Nanobody substitutions against ribosomal protein bS6

The binder, a nanobody, covers a beta-sheet face of the small ribosomal subunit protein bS6 from Treponema denticola and reaches a neighbouring helix. This surface mixes exposed hydrophobic side chains with charged ones.

Target sequence: MRNYELMTVFPVEEDLYKPGIDALHSILADFGVQIKSEEPFGDRDLAYEIKKKTKGRYVLFNIEADPAKMIELDKRFKLITQMLTYLFVRLED

Starting binder: EVQLVESGGGVVQPGGSLRLSCAASGFTFPYLFWYWYRQAAGIERELIASIILDRPINYVKSVKGRFTISRDNSENTMYLQMNSLRAEDTGLYYCATVSHEPGESEGHIHWGQGTLVTVSS

The predicted pose of the binder on its target:
């Protein structure tokens, strides 16, 4: 198990945001990912357009996950059409 | 290539203050994740503070209340304000940030070369 910071970015429209973050939570649960914290980071202008959006809703997760499952987890995340982008940062060498 | 340059280290007496800076160069992509680490002689590098976007996230117990991480509005420079310095704060201080390649989901951490802080009476 390793600690990750996971930044996620969703559309600001509630009818897109809610399904997106619900799908994310479901996938994390399916992979046994422990969510240590989930912090709203606000609605912000994007540095460039993503999926025709210029604003995004940022949510930061601190998670503990099995590194061996990260490739498959990533494949599942790419299927969330309502999520604009995401980034994992591993906190430990 | 991303390059990080730390500055602001030096020799200071106990109880003193220093402000470290870390400047990123090498492209225009905004850096979101920023970290300060320190390393005393013979010890592994220790994460001491982190800031993500405009929000400080973590401080290790030994520096909490004495050190403040911040960044400027340009999003390319990070700072560490160090107050009430102690001998045990002596070490090499590194900044780190994360770049993201298109199509990759895990960021690439980049390290500075370090700036030396010596706290001695």
């Amino acid at each position: 198990m390793r600690n990750y910071e996971l930044m996620t970015v969703f559309p600001v429209e509630e009818d897109l945001y809610k399904p997106g973050i619900d799908a994310l939570h479901s996938i994390l649960a399916d992979f046994g990912v422990q969510i240590k914290s989930e912090e709203p980071f606000g609605d912000r202008d994007l540095a460039y357009e993503i999926k025709k959006k210029t604003k995004g809703r940022y949510v930061l997760f601190n998670i503990e996950a099995d590194p061996a499952k990260m490739i498959e987890l990533d494949k599942r995340f790419k299927l969330i059409t309502q999520m604009l982008t995401y980034l994992f940062v591993r906190l430990e060498d | 290539e991303v390059q990080l340059v730390e500055s602001g280290g030096g020799v200071v007496q106990p109880g003193g203050s220093l402000r470290l800076s870390c400047a990123a160069s090498g492209f225009t992509f905004p850096y979101l994740f920023w970290y300060w680490y320190r390393q005393a002689a013979g010890i592994e590098r220790e994460l001491i503070a982190s800031i993500i976007l405009d929000r400080p996230i973590n401080y290790v117990k030994s520096v909490k209340g004495r050190f403040t991480i911040s960044r400027d509005n340009s999003e390319n420079t990070m700072y560490l304000q160090m107050n009430s310095l102690r001998a045990e704060d002596t070490g090499l201080y590194y900044c780190a940030t994360v770049s993201h390649e298109p199509g990759e989901s895990e960021g690439h951490i980049h390290w500075g070369q370090g700036t030396l802080v010596t706290v001695s009476s």

All structures and binding outcomes here come from computer models, not from measurements. Residues are numbered sequentially along each chain, not by an antibody scheme. Each candidate makes one substitution in the best design so far and is compared with it.

Does the binder bind the target better with F33->L? Prediction: no, worse. In CDR1, F33 rests on target E5, M7, L87 and V89. With leucine the binder cannot be placed reliably, which suggests that this patch needs the broad ring.

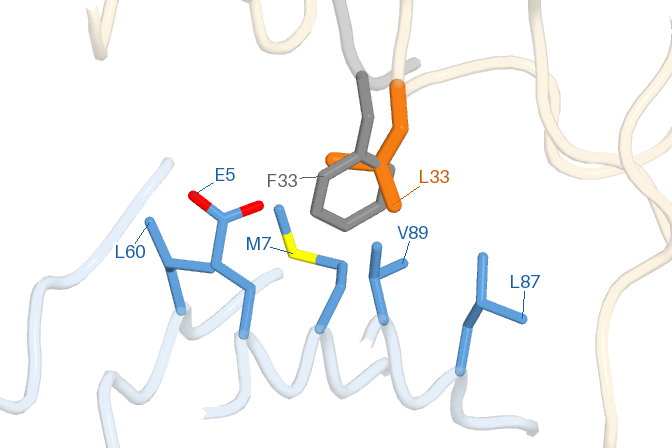
F33->L near target M7, L87 and V89, with the old side chain gray, the new one orange and target residues blue. Each close-up shows one of several predicted models, with close polar atoms joined by dashes; some don't hold up in repeat predictions, and the text doesn't count them.

Would the F33->V candidate lose grip on the target? Prediction: yes, its grip loosens. Valine is smaller still and probably cannot span the same patch. Again no dependable binding position emerges, and F33 stays.

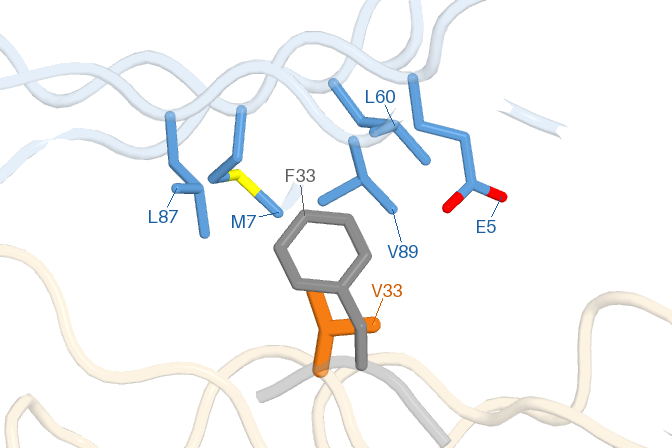
F33->V near target E5, M7, L87 and V89.

Does S105->W bind more tightly than the best design so far? Prediction: no, binding is essentially unchanged. In CDR3, S105 hydrogen-bonds to target D74, K78 and Y86 and pairs backbones with F88. Tryptophan instead lies against target Y4, M70, D74 and F88, apparently an even trade of polar bonds for packing. Serine is kept.

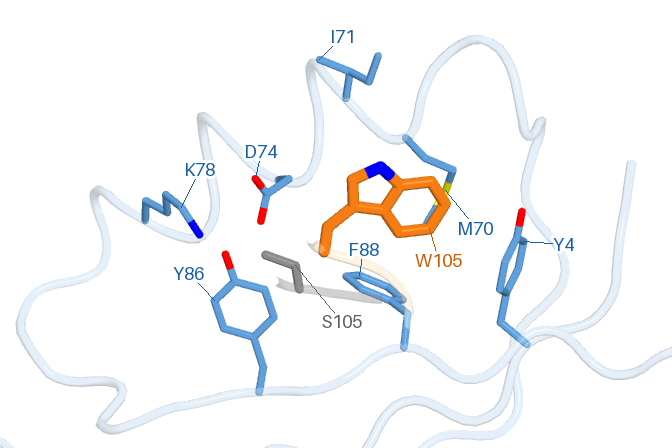
S105->W near target Y4, M70, D74 and F88.

Would S105->K disrupt binding? Prediction: yes, binding is disrupted. The model finds no trustworthy arrangement. Lysine probably supplies neither serine's short hydrogen bonds nor tryptophan's broad surface, and target K78 may repel it.

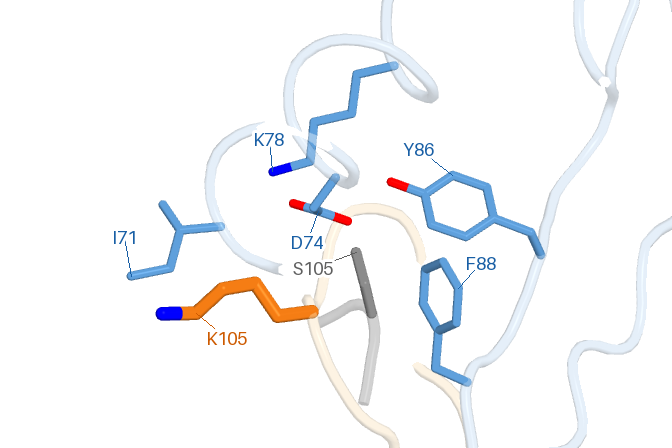
S105->K near target D74, K78 and Y86.

How does I57->Y alter recognition of the target? Prediction: recognition improves greatly. In CDR2, I57 touches only target F41. Tyrosine extends that packing to E39, L60 and N62 and hydrogen-bonds to E39 and N62, so its polar-tipped ring seems suited to the rim of a hydrophobic patch. Elsewhere, binder Y35 meets target V89, while target E92 gains a salt bridge from binder R45 and packing from binder W111. Y57 is carried forward.

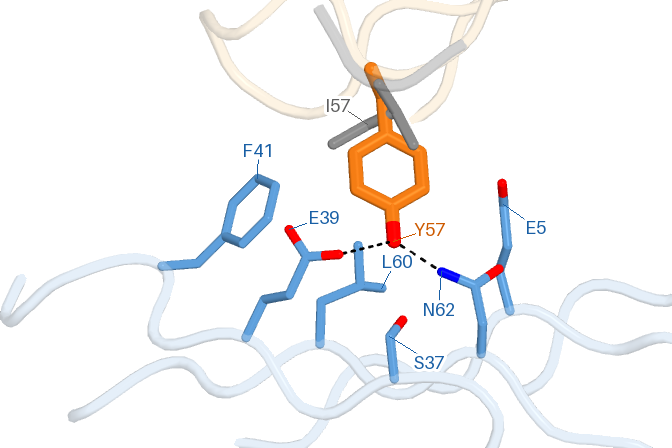
I57->Y near target E39, F41, L60 and N62.

Is the target bound better with R55->G? Prediction: no, far worse. In CDR2, R55 forms a salt bridge with target E39 and leans on F41. With glycine, the binder's placement becomes uncertain. Lost cover over F41 and a floppier loop may both contribute.

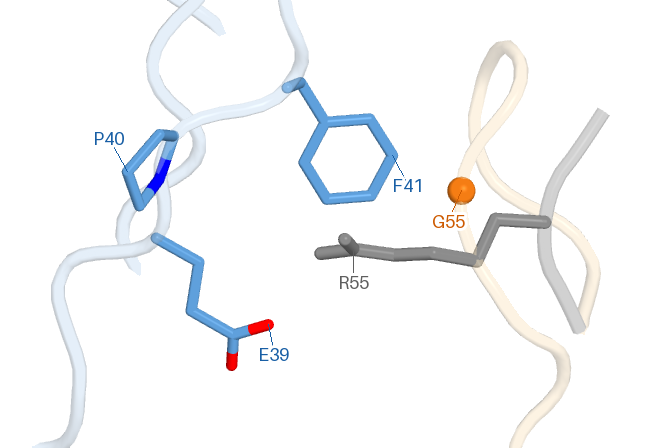
R55->G laid onto the earlier design's pose, near target E39, P40 and F41.

Would R55->W cost the binder grip? Prediction: yes, its grip loosens. Tryptophan loses the salt bridge and only grazes target F41 and R44, while binder Y35 leaves target V89. The rigid ring may be unable to settle against F41 as arginine does.

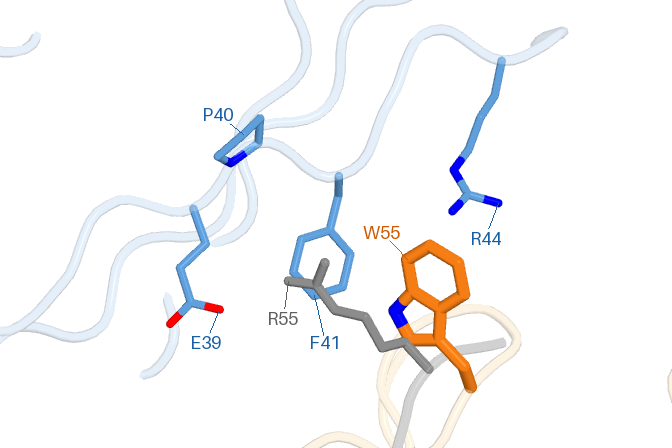
R55->W near target E39, F41 and R44.

Does the L53->F candidate hold on more tightly than the best design so far? Prediction: no, binding is weaker. In CDR2, L53 nestles among target F41, R44 and Y58, whereas phenylalanine misses F41. The salt bridges from binder D54 and R45 to target R44 and E92 also disappear, suggesting that the ring shifts the binder.

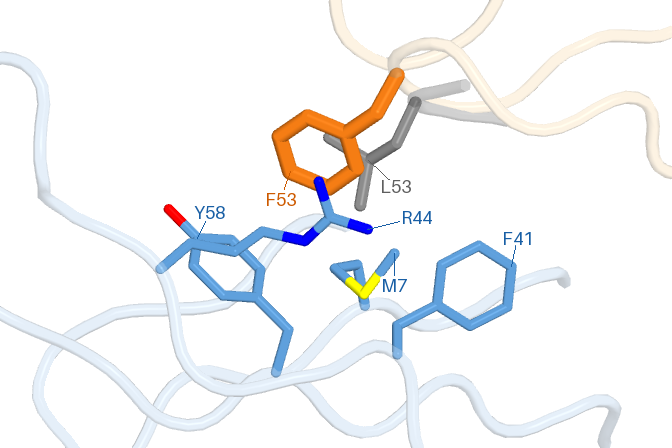
L53->F near target F41, R44 and Y58.

Would G107->Y disrupt binding? Prediction: yes, severely. In CDR3, G107 makes a backbone hydrogen bond with target F88. Tyrosine contacts target L87, F88 and V89 but loses that bond, and binder Y35, R45 and L53 each lose a contact. Having no side chain probably lets glycine bring the two backbones together.

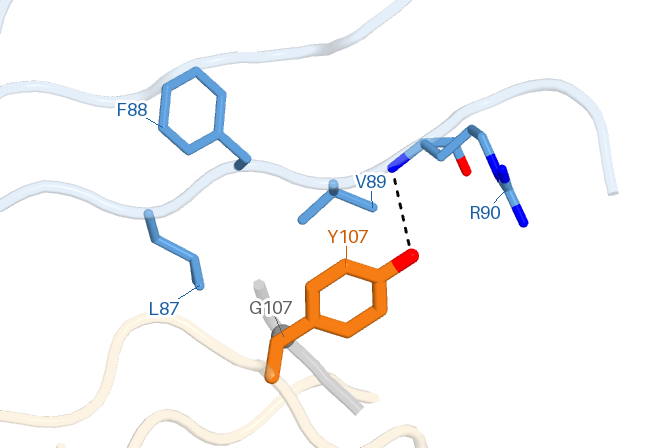
G107->Y near target L87, F88 and V89.

What does E106->F do to recognition? Prediction: recognition improves. In CDR3, E106 only skims the target. Phenylalanine settles against target M70, D74 and F88, between helix and sheet, although binder Y35 parts from target V89. The gain plausibly comes from burying hydrophobic surface and removing a negative charge near target D74. F106 is carried forward alongside Y57.

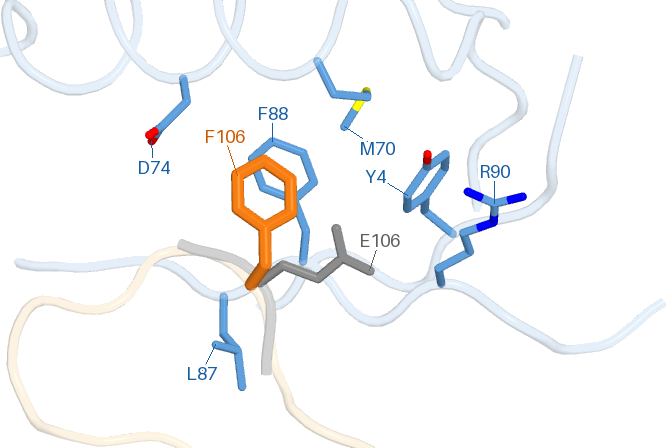
E106->F near target M70, D74 and F88.

Does the binder do better with Y57->T? Prediction: no, worse. Y57 now lies against target E39, F41 and L60 without its earlier hydrogen bonds. Threonine keeps F41 and L60 and bonds to target E5, but loses E39. The binder's framework also exchanges target E92 for L91 and D93. Tyrosine's reach therefore seems more valuable than a hydroxyl alone.

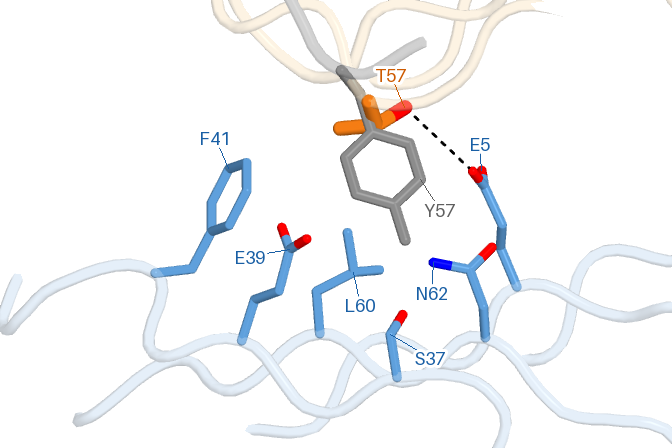
Y57->T near target E5, E39, F41 and L60.

Would the D54->G candidate lose grip? Prediction: no, its grip stays about the same. Glycine removes a salt bridge between CDR2 and target R44 and makes no lasting contact in return. The pair may contribute little because water competes for both charges. D54 is retained.

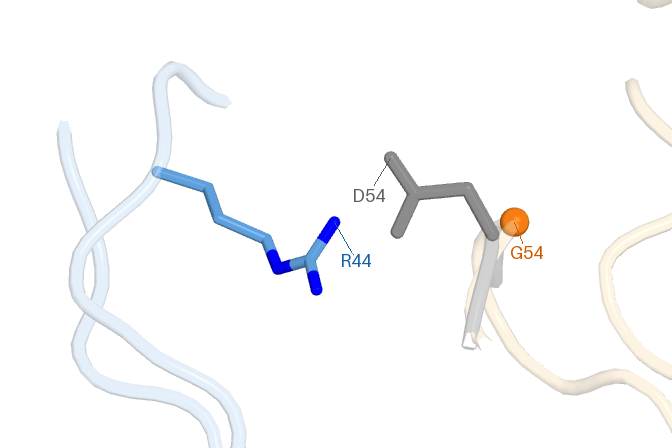
D54->G near target R44.

Does Y35->F give tighter binding than the best design so far? Prediction: no, binding is weaker. Binder Y35 touches target E5 and L91 and hydrogen-bonds to E5. Phenylalanine keeps only L91. Binder F29 and F33 gain contacts, but these apparently cannot make up for the missing hydroxyl.

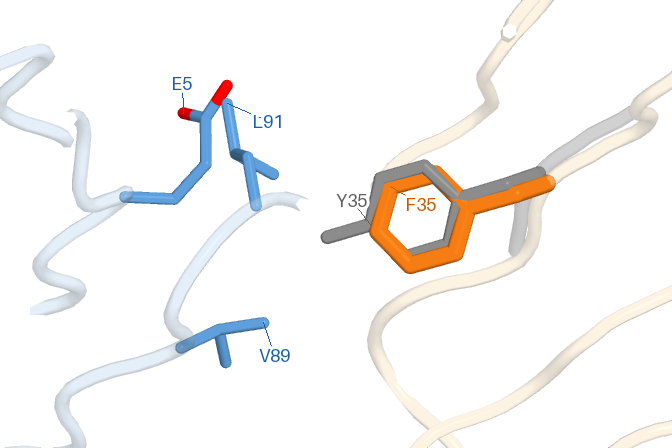
Y35->F near target E5, V89 and L91.

Would L53->A disturb binding? Prediction: yes, binding suffers. Leucine here contacts target M7, F41, R44 and Y58, while alanine merely brushes R44. Since phenylalanine also fares worse, the site seems to prefer a medium-sized aliphatic side chain.

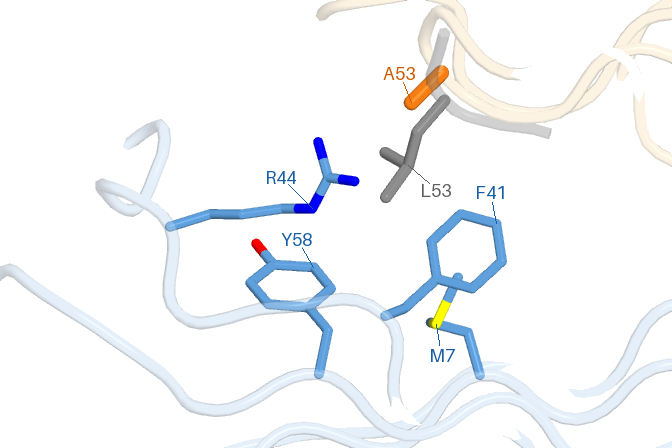
L53->A near target M7, F41, R44 and Y58.

How does F29->M affect recognition? Prediction: recognition is essentially unchanged. Although F29 in CDR1 touches target Y48 in the starting design, neither it nor methionine holds a consistent contact at this stage. F29 stays.

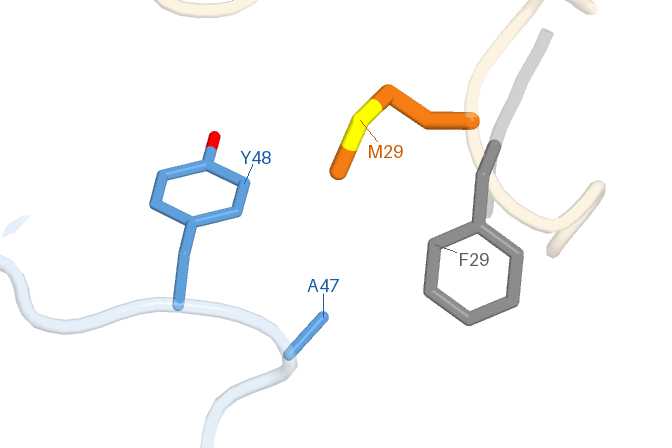
F29->M near target A47 and Y48.

Does I52->Y make a better binder? Prediction: no, a worse one. In CDR2, I52 sits on target F41 and L60. Tyrosine keeps both and adds a hydrogen bond to target E5, but binder Y35 loses target L91, and binder Y37 and R45 lose target E92. The extra bulk may push these residues away.

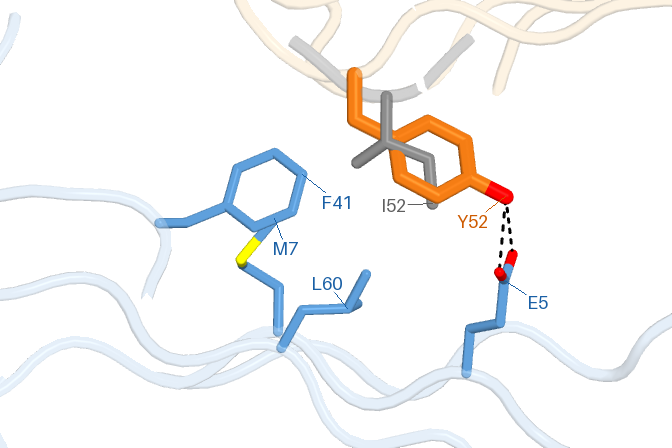
I52->Y near target E5, F41 and L60.

Would R55->I loosen the binder's grip? Prediction: no, its grip stays about the same. Isoleucine gives up the salt bridge to target E39 and a hydrogen bond to the P40 backbone, yet still covers F41. Set beside glycine and tryptophan, this suggests that snug packing matters more here than charge. R55 is kept.

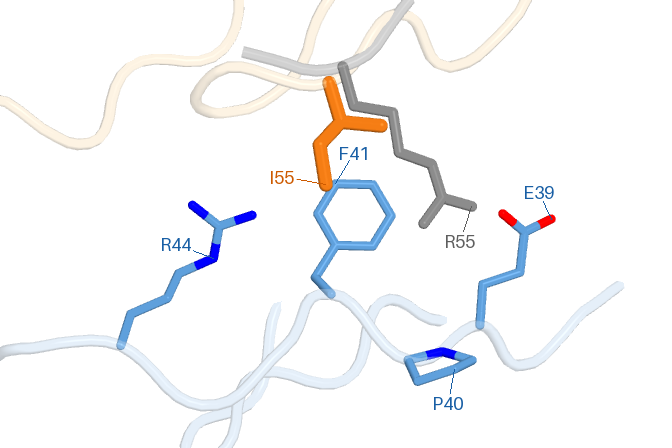
R55->I near target E39, P40 and F41.

The best design overall carries I57->Y/E106->F and is predicted to bind far better than the start, with a confidently modelled interface.

Final binder: EVQLVESGGGVVQPGGSLRLSCAASGFTFPYLFWYWYRQAAGIERELIASIILDRPYNYVKSVKGRFTISRDNSENTMYLQMNSLRAEDTGLYYCATVSHEPGESFGHIHWGQGTLVTVSS

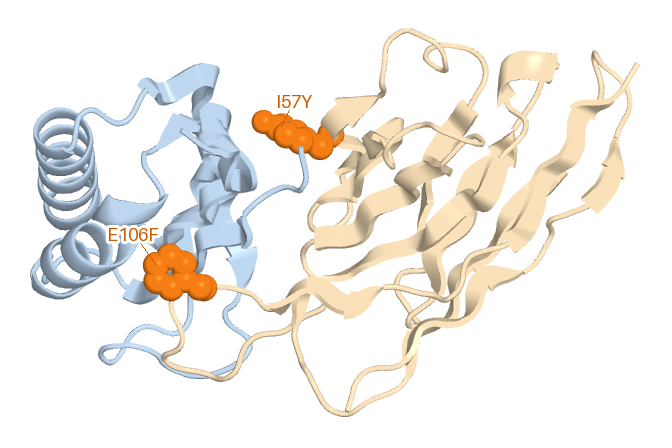
The final complex, with the target pale blue, the binder pale orange and the I57->Y/E106->F side chains as orange spheres.

The predictions favor a binder that covers this target's hydrophobic patches with closely fitted side chains. Aromatic rings suit binder position 33 over target M7, L87 and V89, position 57 over target E39, F41 and L60, and position 106 against target M70 and F88. Around target F41, they favor aliphatic residues at binder 52 and 53, and arginine or isoleucine at 55. The preferred polar links run from the binder's Y35 hydroxyl to target E5 and from its G107 backbone to target F88, with framework contacts to target E92 as likely support.

Binder positions 29 and 54 tolerate the substitutions tried, and 105 accepts serine or tryptophan. The predictions argue against shrinking 33, 53 or 57, placing large rings at 52, 53, 55 or 107, removing the hydroxyl at 35, and putting glycine at 55 or lysine at 105.